The target was a periplasmic or secreted lipoprotein, or one domain of it: MSELPPIAGRQVVKALGKIGYELDRQRGSHIILRQKAYPYRRITIPDHREVAKGTLRSIIRQAGLTMAEFKTLL

The starting binder was a nanobody: EVQLVESGGGLVQPGRSLTLSCAASGFSLSGSISGWYRQAPGKQRELVAAIAFSNTDYADSVKGRFTISRDNAKNSIYLQMNSLRPEDTALYYCAAKSFANPDERYWGQGTQVTVSS

In silico complex, binder last:
């Protein structure tokens, strides 16, 4: 499995935006994204300069992606 | 109706090269995350290479030896496999995750690659 890159929460938001997630709201340091299409999943992204690796892996899994697939969206 | 059709598999000697092709119909590969997966006997299916937009990524085990590419005019992706090893022996699948239907990953039937003396 490919090594996790150091990325900011805003970069994760931009990457997921390419596959149909849109900003739902931001609550403090947490950005909530929502899928535009069924099943309208919500994913919470920390608005940090560098997202913790474990959190990033969880976000990628929630989005239904492998790490390699996610890296193609960066 | 969505279809992914792989071709190009076969039996090759170690150190040789092989090119796999995958033609898509019923959706656009340019509007998807697509790639190649493989499954060897007794192992779980694993990602080999992925492509979306102008970006690619690879499993560590194939990096430097395999190259994924996409031809939008032919709605096809390819896997160039160089310096093949016996451990590359597997059933290779084309797969795609459409941006229009993000919860589904579509799969081809698979094409067998066997690397053996």
């Amino acid at each position: 499995m490919s090594e996790l890159p150091p990325i900011a929460g805003r970069q994760v938001v931009k990457a997921l935006g390419k596959i149909g997630y849109e900003l739902d709201r931001q609550r403090g340091s947490h950005i909530i994204l929502r899928q535009k299409a069924y099943p309208y999943r919500r994913i919470t992204i920390p608005d940090h300069r560098e997202v913790a690796k474990g959190t990033l892996r969880s976000i990628i899994r929630q989005a239904g992606l492998t790490m390699a697939e996610f890296k193609t969206l960066l | 109706e969505v279809q992914l059709v792989e071709s190009g598999g076969g039996l090759v000697q170690p150190g040789r090269s092989l090119t796999l092709s995958c033609a898509a119909s019923g959706f656009s590969l340019s509007g998807s995350i697509s790639g190649w997966y493989r499954q060897a006997p007794g192992k779980q299916r694993e990602l080999v290479a992925a492509i979306a937009f102008s970006n690619t990524d690879y499993a560590d085990s194939v990096k430097g030896r395999f190259t994924i590419s996409r031809d939008n005019a032919k709605n096809s992706i390819y896997l160039q496999m160089n310096s093949l090893r016996p451990e590359d022996t597997a059933l290779y699948y084309c797969a795609a995750k459409s941006f229009a239907n993000p919860d589904e990953r579509y799969w081809g039937q698979g094409t067998q690659v066997t690397v053996s003396s």

The site combined two helical patches, target Lys18 and Ile19 in one and target Ala68 to Leu73 in the other, with target Gln35 on a strand and loops around target Tyr38 and Gly64. From here on, residues not marked as the target's belong to the nanobody, numbered sequentially rather than by an antibody scheme.

Every complex was modelled, and every outcome was predicted rather than measured. Each candidate was built on the best design so far, the baseline, and only mutations that improved on it were kept. The starting nanobody had no reliable placement on the target.

## Candidate 1

In CDR3, p.Asp103Asn was predicted to be beneficial and was kept. Asn103 hydrogen-bonded to target Gln35, Arg41 and the Tyr38 backbone, and rested against target Pro39. Unlike aspartate, an amide can donate hydrogen bonds as well as accept them, which may have suited this polar patch.

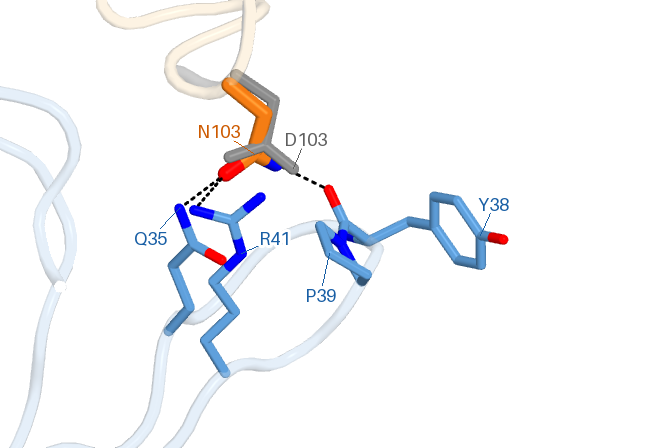
Mutation p.Asp103Asn, with the old side chain gray, the new one orange, and target Gln35, Tyr38, Pro39 and Arg41 blue. These views use one predicted model apiece and draw its polar contacts as dashes; some don't hold up in repeat predictions, and the text doesn't count them.

## Candidate 2

With p.Ile33Val/p.Asp57Asn, computed binding went down. Ile33 in CDR1 had lain against target Glu69 and Leu73, and Asp57 in CDR2 against target Ala68 and Lys71. No dependable complex emerged, and the lost bulk, the lost charge or both could have been responsible.

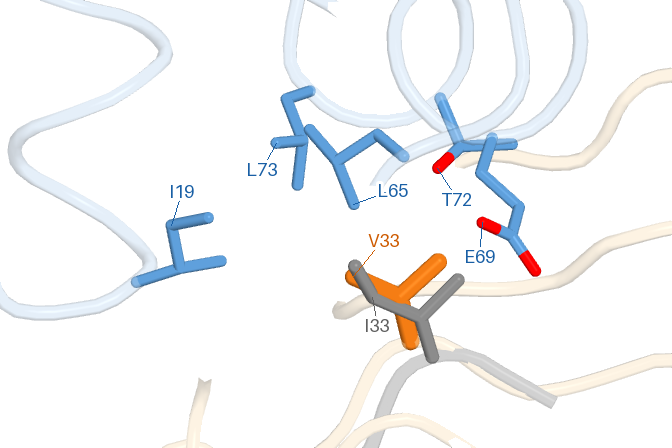
Mutation p.Ile33Val near target Glu69 and Leu73.

## Candidate 3

Predicted affinity was much higher with p.Lys97Ile, which joined the baseline. This CDR3 lysine had hydrogen-bonded to the target Gly64 backbone and leaned on target Leu65; isoleucine only grazed target Leu65 and Glu69. Elsewhere, however, Leu47 now met target Thr66, Phe99 met target Leu73, and Pro102 met target Ile19. The benefit may have been indirect, through a better-seated loop.

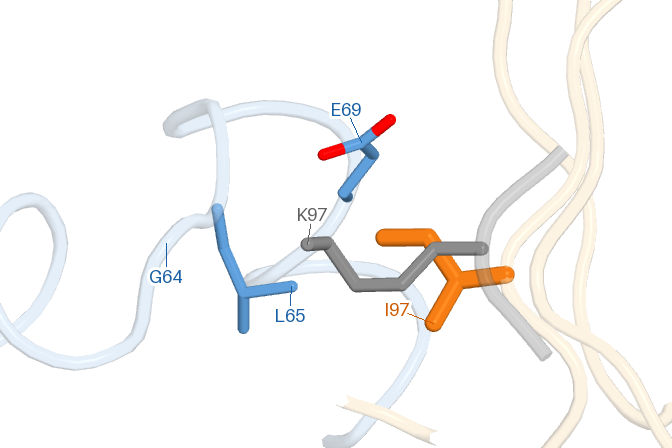
Mutation p.Lys97Ile beside target Gly64, Leu65 and Glu69.

## Candidate 4

Further along CDR3, p.Pro102Gly was expected to reduce affinity. Proline's packing against target Ile19 and Ala37 gave way to a backbone hydrogen bond with target Gln35. Phe53 and Asn103 gained contacts, while Ala50 and Asp60 lost some. Glycine's flexibility perhaps tipped this mixed exchange.

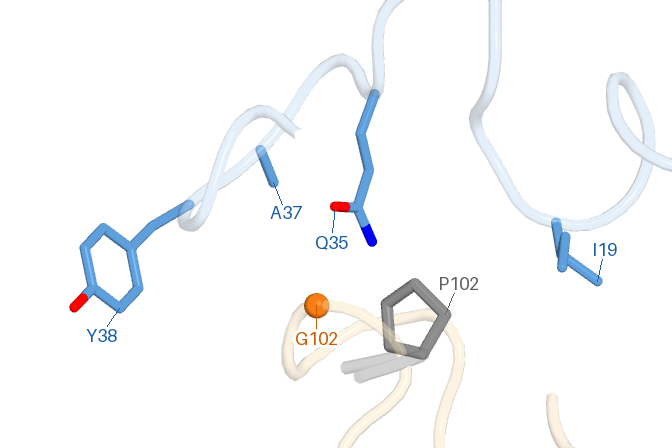
Mutation p.Pro102Gly with target Ile19, Gln35 and Ala37.

## Candidate 5

Computed binding fell sharply with p.Asn103Ser. The hydrogen bonds to target Gln35, Arg41 and the Tyr38 backbone vanished, leaving faint contact with target Tyr38 and Pro39. Serine was probably too short to reach those partners.

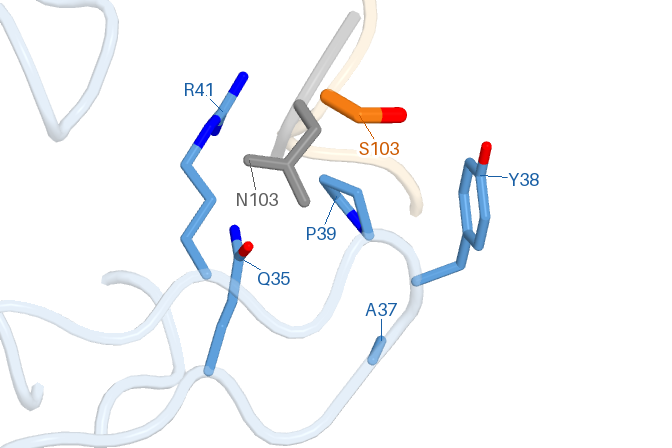
Mutation p.Asn103Ser among target Gln35, Tyr38, Pro39 and Arg41.

## Candidate 6

The predicted effect of p.Arg105Thr in CDR3 was strongly negative. Arginine had formed a salt bridge with target Glu69 and a hydrogen bond to the target Gly64 backbone. Threonine offered neither its charge nor its reach, and the binder's placement became uncertain.

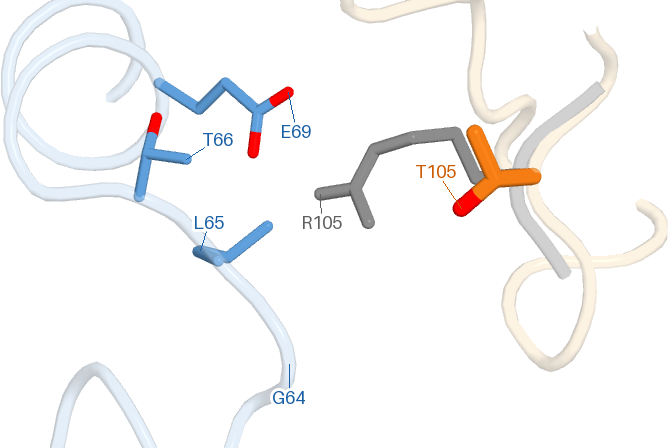
Mutation p.Arg105Thr laid onto the baseline pose, with target Gly64 and Glu69.

## Candidate 7

Together, p.Ile51Leu/p.Ile97Met were predicted to be highly deleterious. Either residue at CDR2 position 51 only brushed target Thr72. Met97 engaged target Leu65 more fully, but Phe99 lost target Leu73 and Pro102 lost target Ile19. Local packing may have come at the loop's expense, though neither mutation was tested alone.

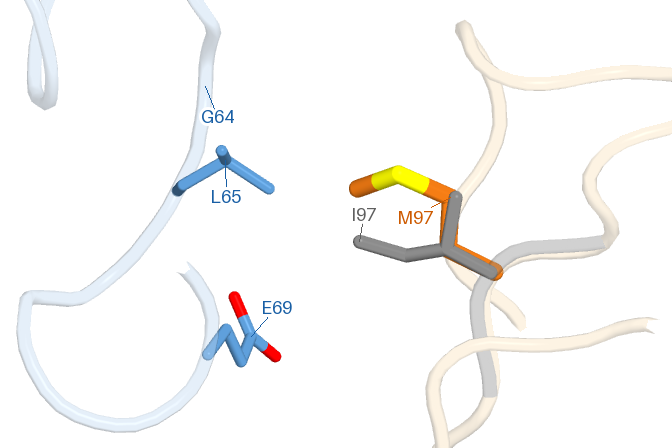
Mutation p.Ile97Met near target Gly64, Leu65 and Glu69.

## Candidate 8

For the CDR2 pair p.Ala50Phe/p.Phe53Met, predicted affinity was far lower. Ala50 had sat against target Ala68 and Glu69, and Phe53 against target Lys18. The candidate could not be placed reliably. Crowding at position 50 was plausible, but so was a cost from losing the ring at 53.

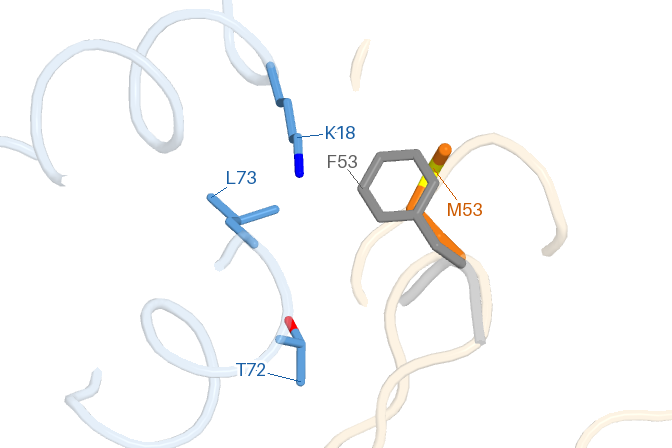
Mutation p.Phe53Met overlaid on the baseline pose, with target Lys18, Thr72 and Leu73.

## Candidate 9

The mutation p.Asn103Gln was expected to reduce affinity greatly. Glutamine lay against target Tyr38 and Pro39 but made none of asparagine's hydrogen bonds, and Asp60 lost its bond to the target Ser2 backbone. One extra methylene apparently put the same amide out of register.

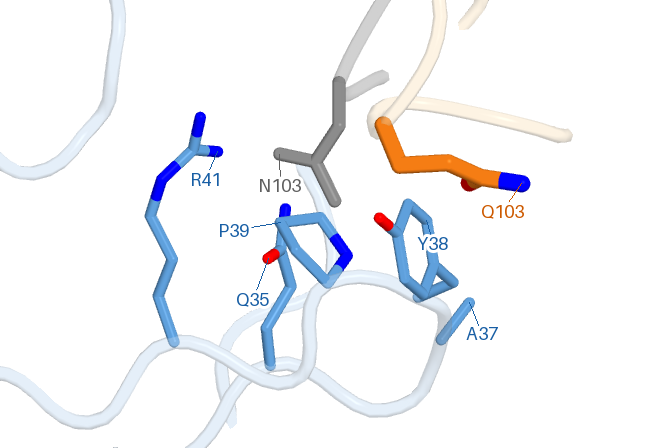
Mutation p.Asn103Gln with target Gln35, Tyr38, Pro39 and Arg41.

## Candidate 10

The predicted effect of p.Arg105Lys was negative. Lysine preserved the salt bridge to target Glu69 but not the hydrogen bond to target Gly64, and Asp60 again lost its bond to target Ser2. The penalty was milder than threonine's, suggesting that charge did part of the work and arginine's branched tip added more.

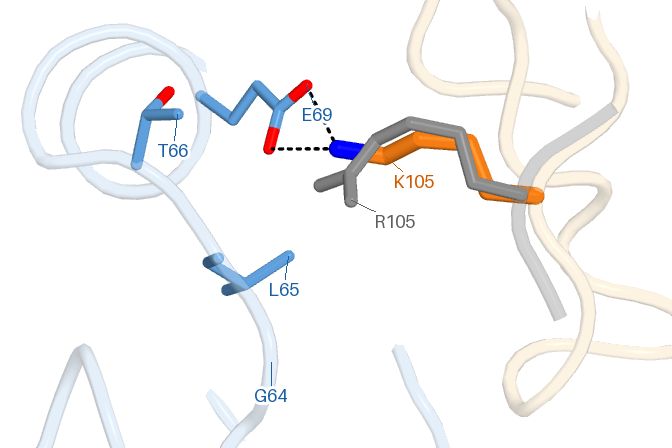
Mutation p.Arg105Lys beside target Gly64 and Glu69.

## Candidate 11

With p.Ser98Pro/p.Pro102Gly, computed binding went up, and both mutations were kept. Position 98 made no lasting target contact before or after. Gly102 gave up proline's packing but hydrogen-bonded through its backbone to target Gln35 and Arg41. Asn103 traded its bond to the target Tyr38 backbone for packing and a backbone bond at target Ile19, while Phe99 left target Leu73.

Glycine alone had been unfavorable on the same baseline, so Pro98 made the difference, perhaps by restraining the loosened loop.

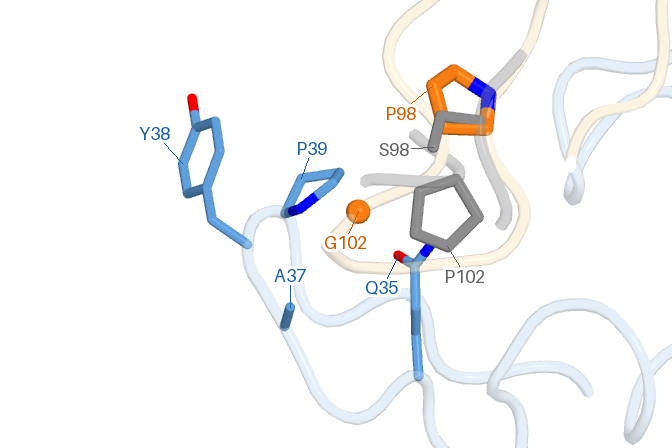
Mutations p.Ser98Pro/p.Pro102Gly, the old binder laid onto the new pose, with target Gln35, Ala37 and Tyr38.

## Candidate 12

Predicted affinity was much lower for p.Phe53Gly/p.Asn103Asp, which lacked a trustworthy pose. The pair removed both the ring that met target Lys18 and the amide at the position bonded to target Ile19 and Gln35. Their costs could not be separated, though aspartate had already trailed asparagine here.

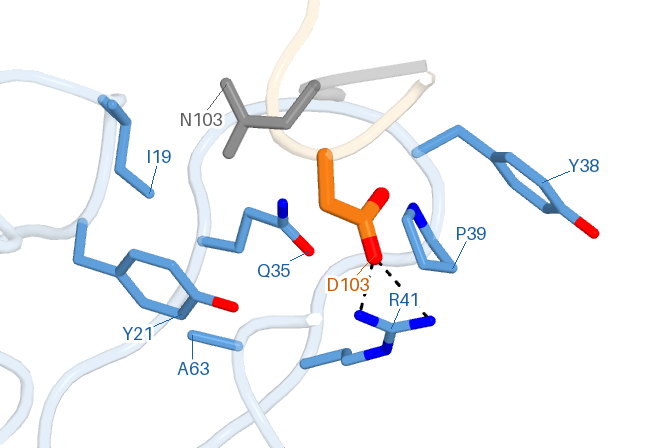
Mutation p.Asn103Asp among target Ile19, Gln35 and Arg41.

## Candidate 13

The charge reversal p.Arg105Glu was predicted to be severely deleterious. Arginine had held target Gly64 and Glu69; with glutamate, no convincing arrangement was found. Repulsion from target Glu69 was a likely cause.

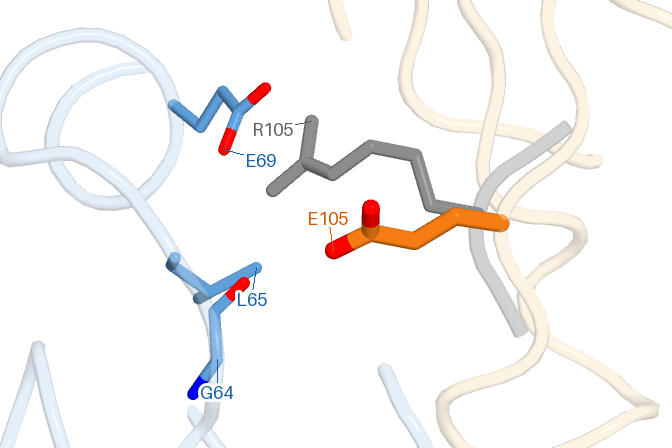
Mutation p.Arg105Glu superimposed on the baseline pose, with target Gly64 and Glu69.

## Candidate 14

With p.Ala50Trp, computed binding dropped steeply. Alanine had fitted against target Ala68 and Glu69, whereas tryptophan met target Glu69 and Thr72. Packing was lost between Ile33 and target Glu69, Tyr37 and target Thr66, and Asp57 and target Ala68, as though the large ring wedged the surfaces apart.

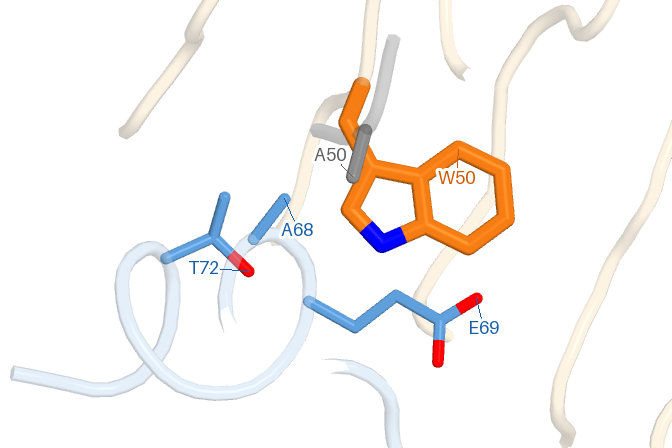
Mutation p.Ala50Trp beside target Ala68, Glu69 and Thr72.

## Candidate 15

Next, p.Asp57Leu was expected to reduce affinity. Leucine still touched target Ala68 and Lys71 but could not form aspartate's salt bridge to that lysine, and Tyr37 and Ala50 lost packing. The charge seemed to help anchor CDR2.

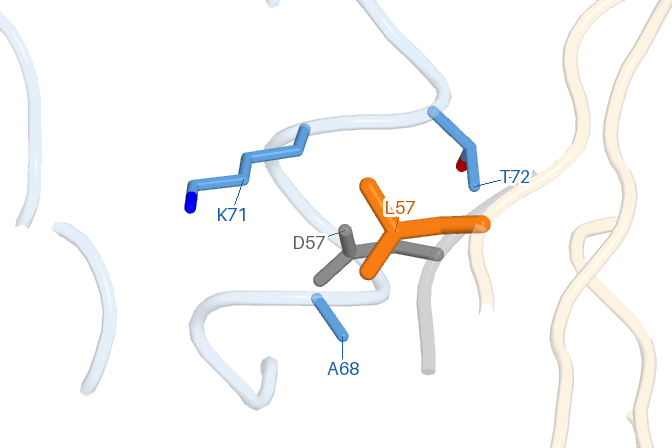
Mutation p.Asp57Leu near target Ala68 and Lys71.

## Candidate 16

For p.Asn103Phe, the predicted effect was large and negative. The ring contacted target Ile19 and Gln35 without asparagine's hydrogen bonds, and Gly102 lost its bonds to target Gln35 and Arg41. Nonpolar bulk appeared unable to replace that network.

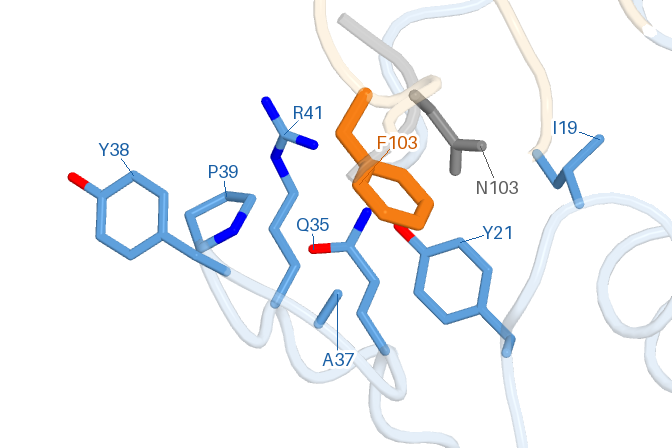
Mutation p.Asn103Phe with target Ile19, Gln35 and Arg41.

## Candidate 17

Predicted affinity was far lower with p.Ala50Gln. Where alanine had nestled against target Ala68 and Glu69, glutamine left the whole pose in doubt. Since polar and aromatic replacements both fared poorly, size was the likely problem.

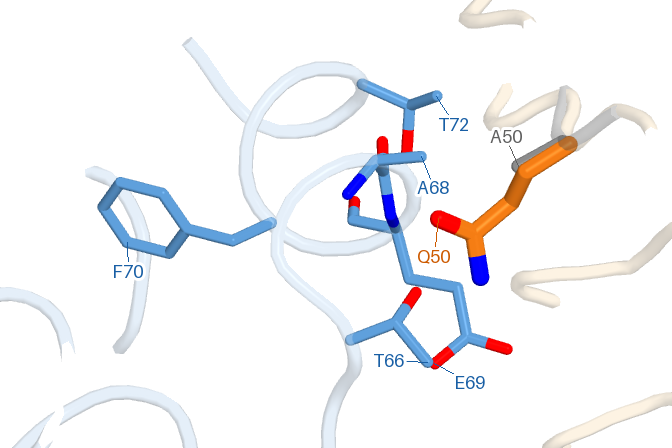
Mutation p.Ala50Gln laid onto the baseline pose, with target Ala68 and Glu69.

## What the predictions favored

The best design was candidate 11, carrying p.Lys97Ile/p.Ser98Pro/p.Pro102Gly/p.Asp103Asn, with a confidently modelled interface and much higher predicted affinity than the start: EVQLVESGGGLVQPGRSLTLSCAASGFSLSGSISGWYRQAPGKQRELVAAIAFSNTDYADSVKGRFTISRDNAKNSIYLQMNSLRPEDTALYYCAAIPFANGNERYWGQGTQVTVSS

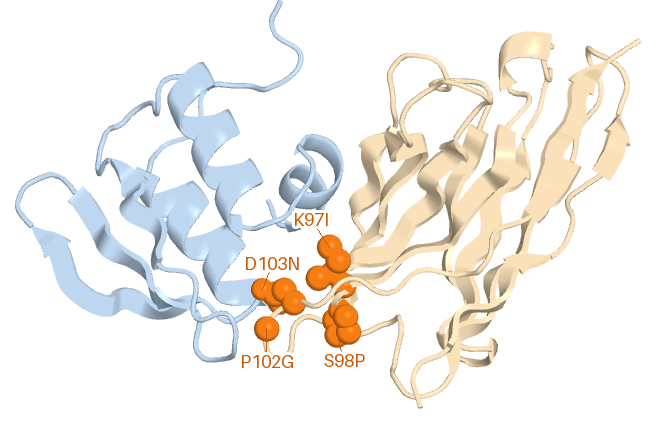
The final complex, with the target pale blue, the binder pale orange, and side chains differing from the start as orange spheres.

In CDR3, the predictions favored precise hydrogen bonding: asparagine at 103 for target Gln35 and the Ile19 backbone, and the Gly102 backbone for target Gln35 and Arg41. That glycine was favored only alongside Pro98. Like Ile97, this proline probably acted through loop shape.

They also favored complementary charges, with Arg105 facing target Glu69 and Asp57 facing target Lys71, and a small alanine at 50 against the same helix. Ile33, Ala52, Asn55 and framework Tyr37 and Leu47 lined that region too, while Phe53 and Phe99 covered target Lys18 and Ile19, although none of these was tested individually.

The changes to avoid, by these predictions, were enlarging position 50, removing the charge at 57, replacing Arg105 even with lysine, and exchanging Asn103 even for a close chemical relative.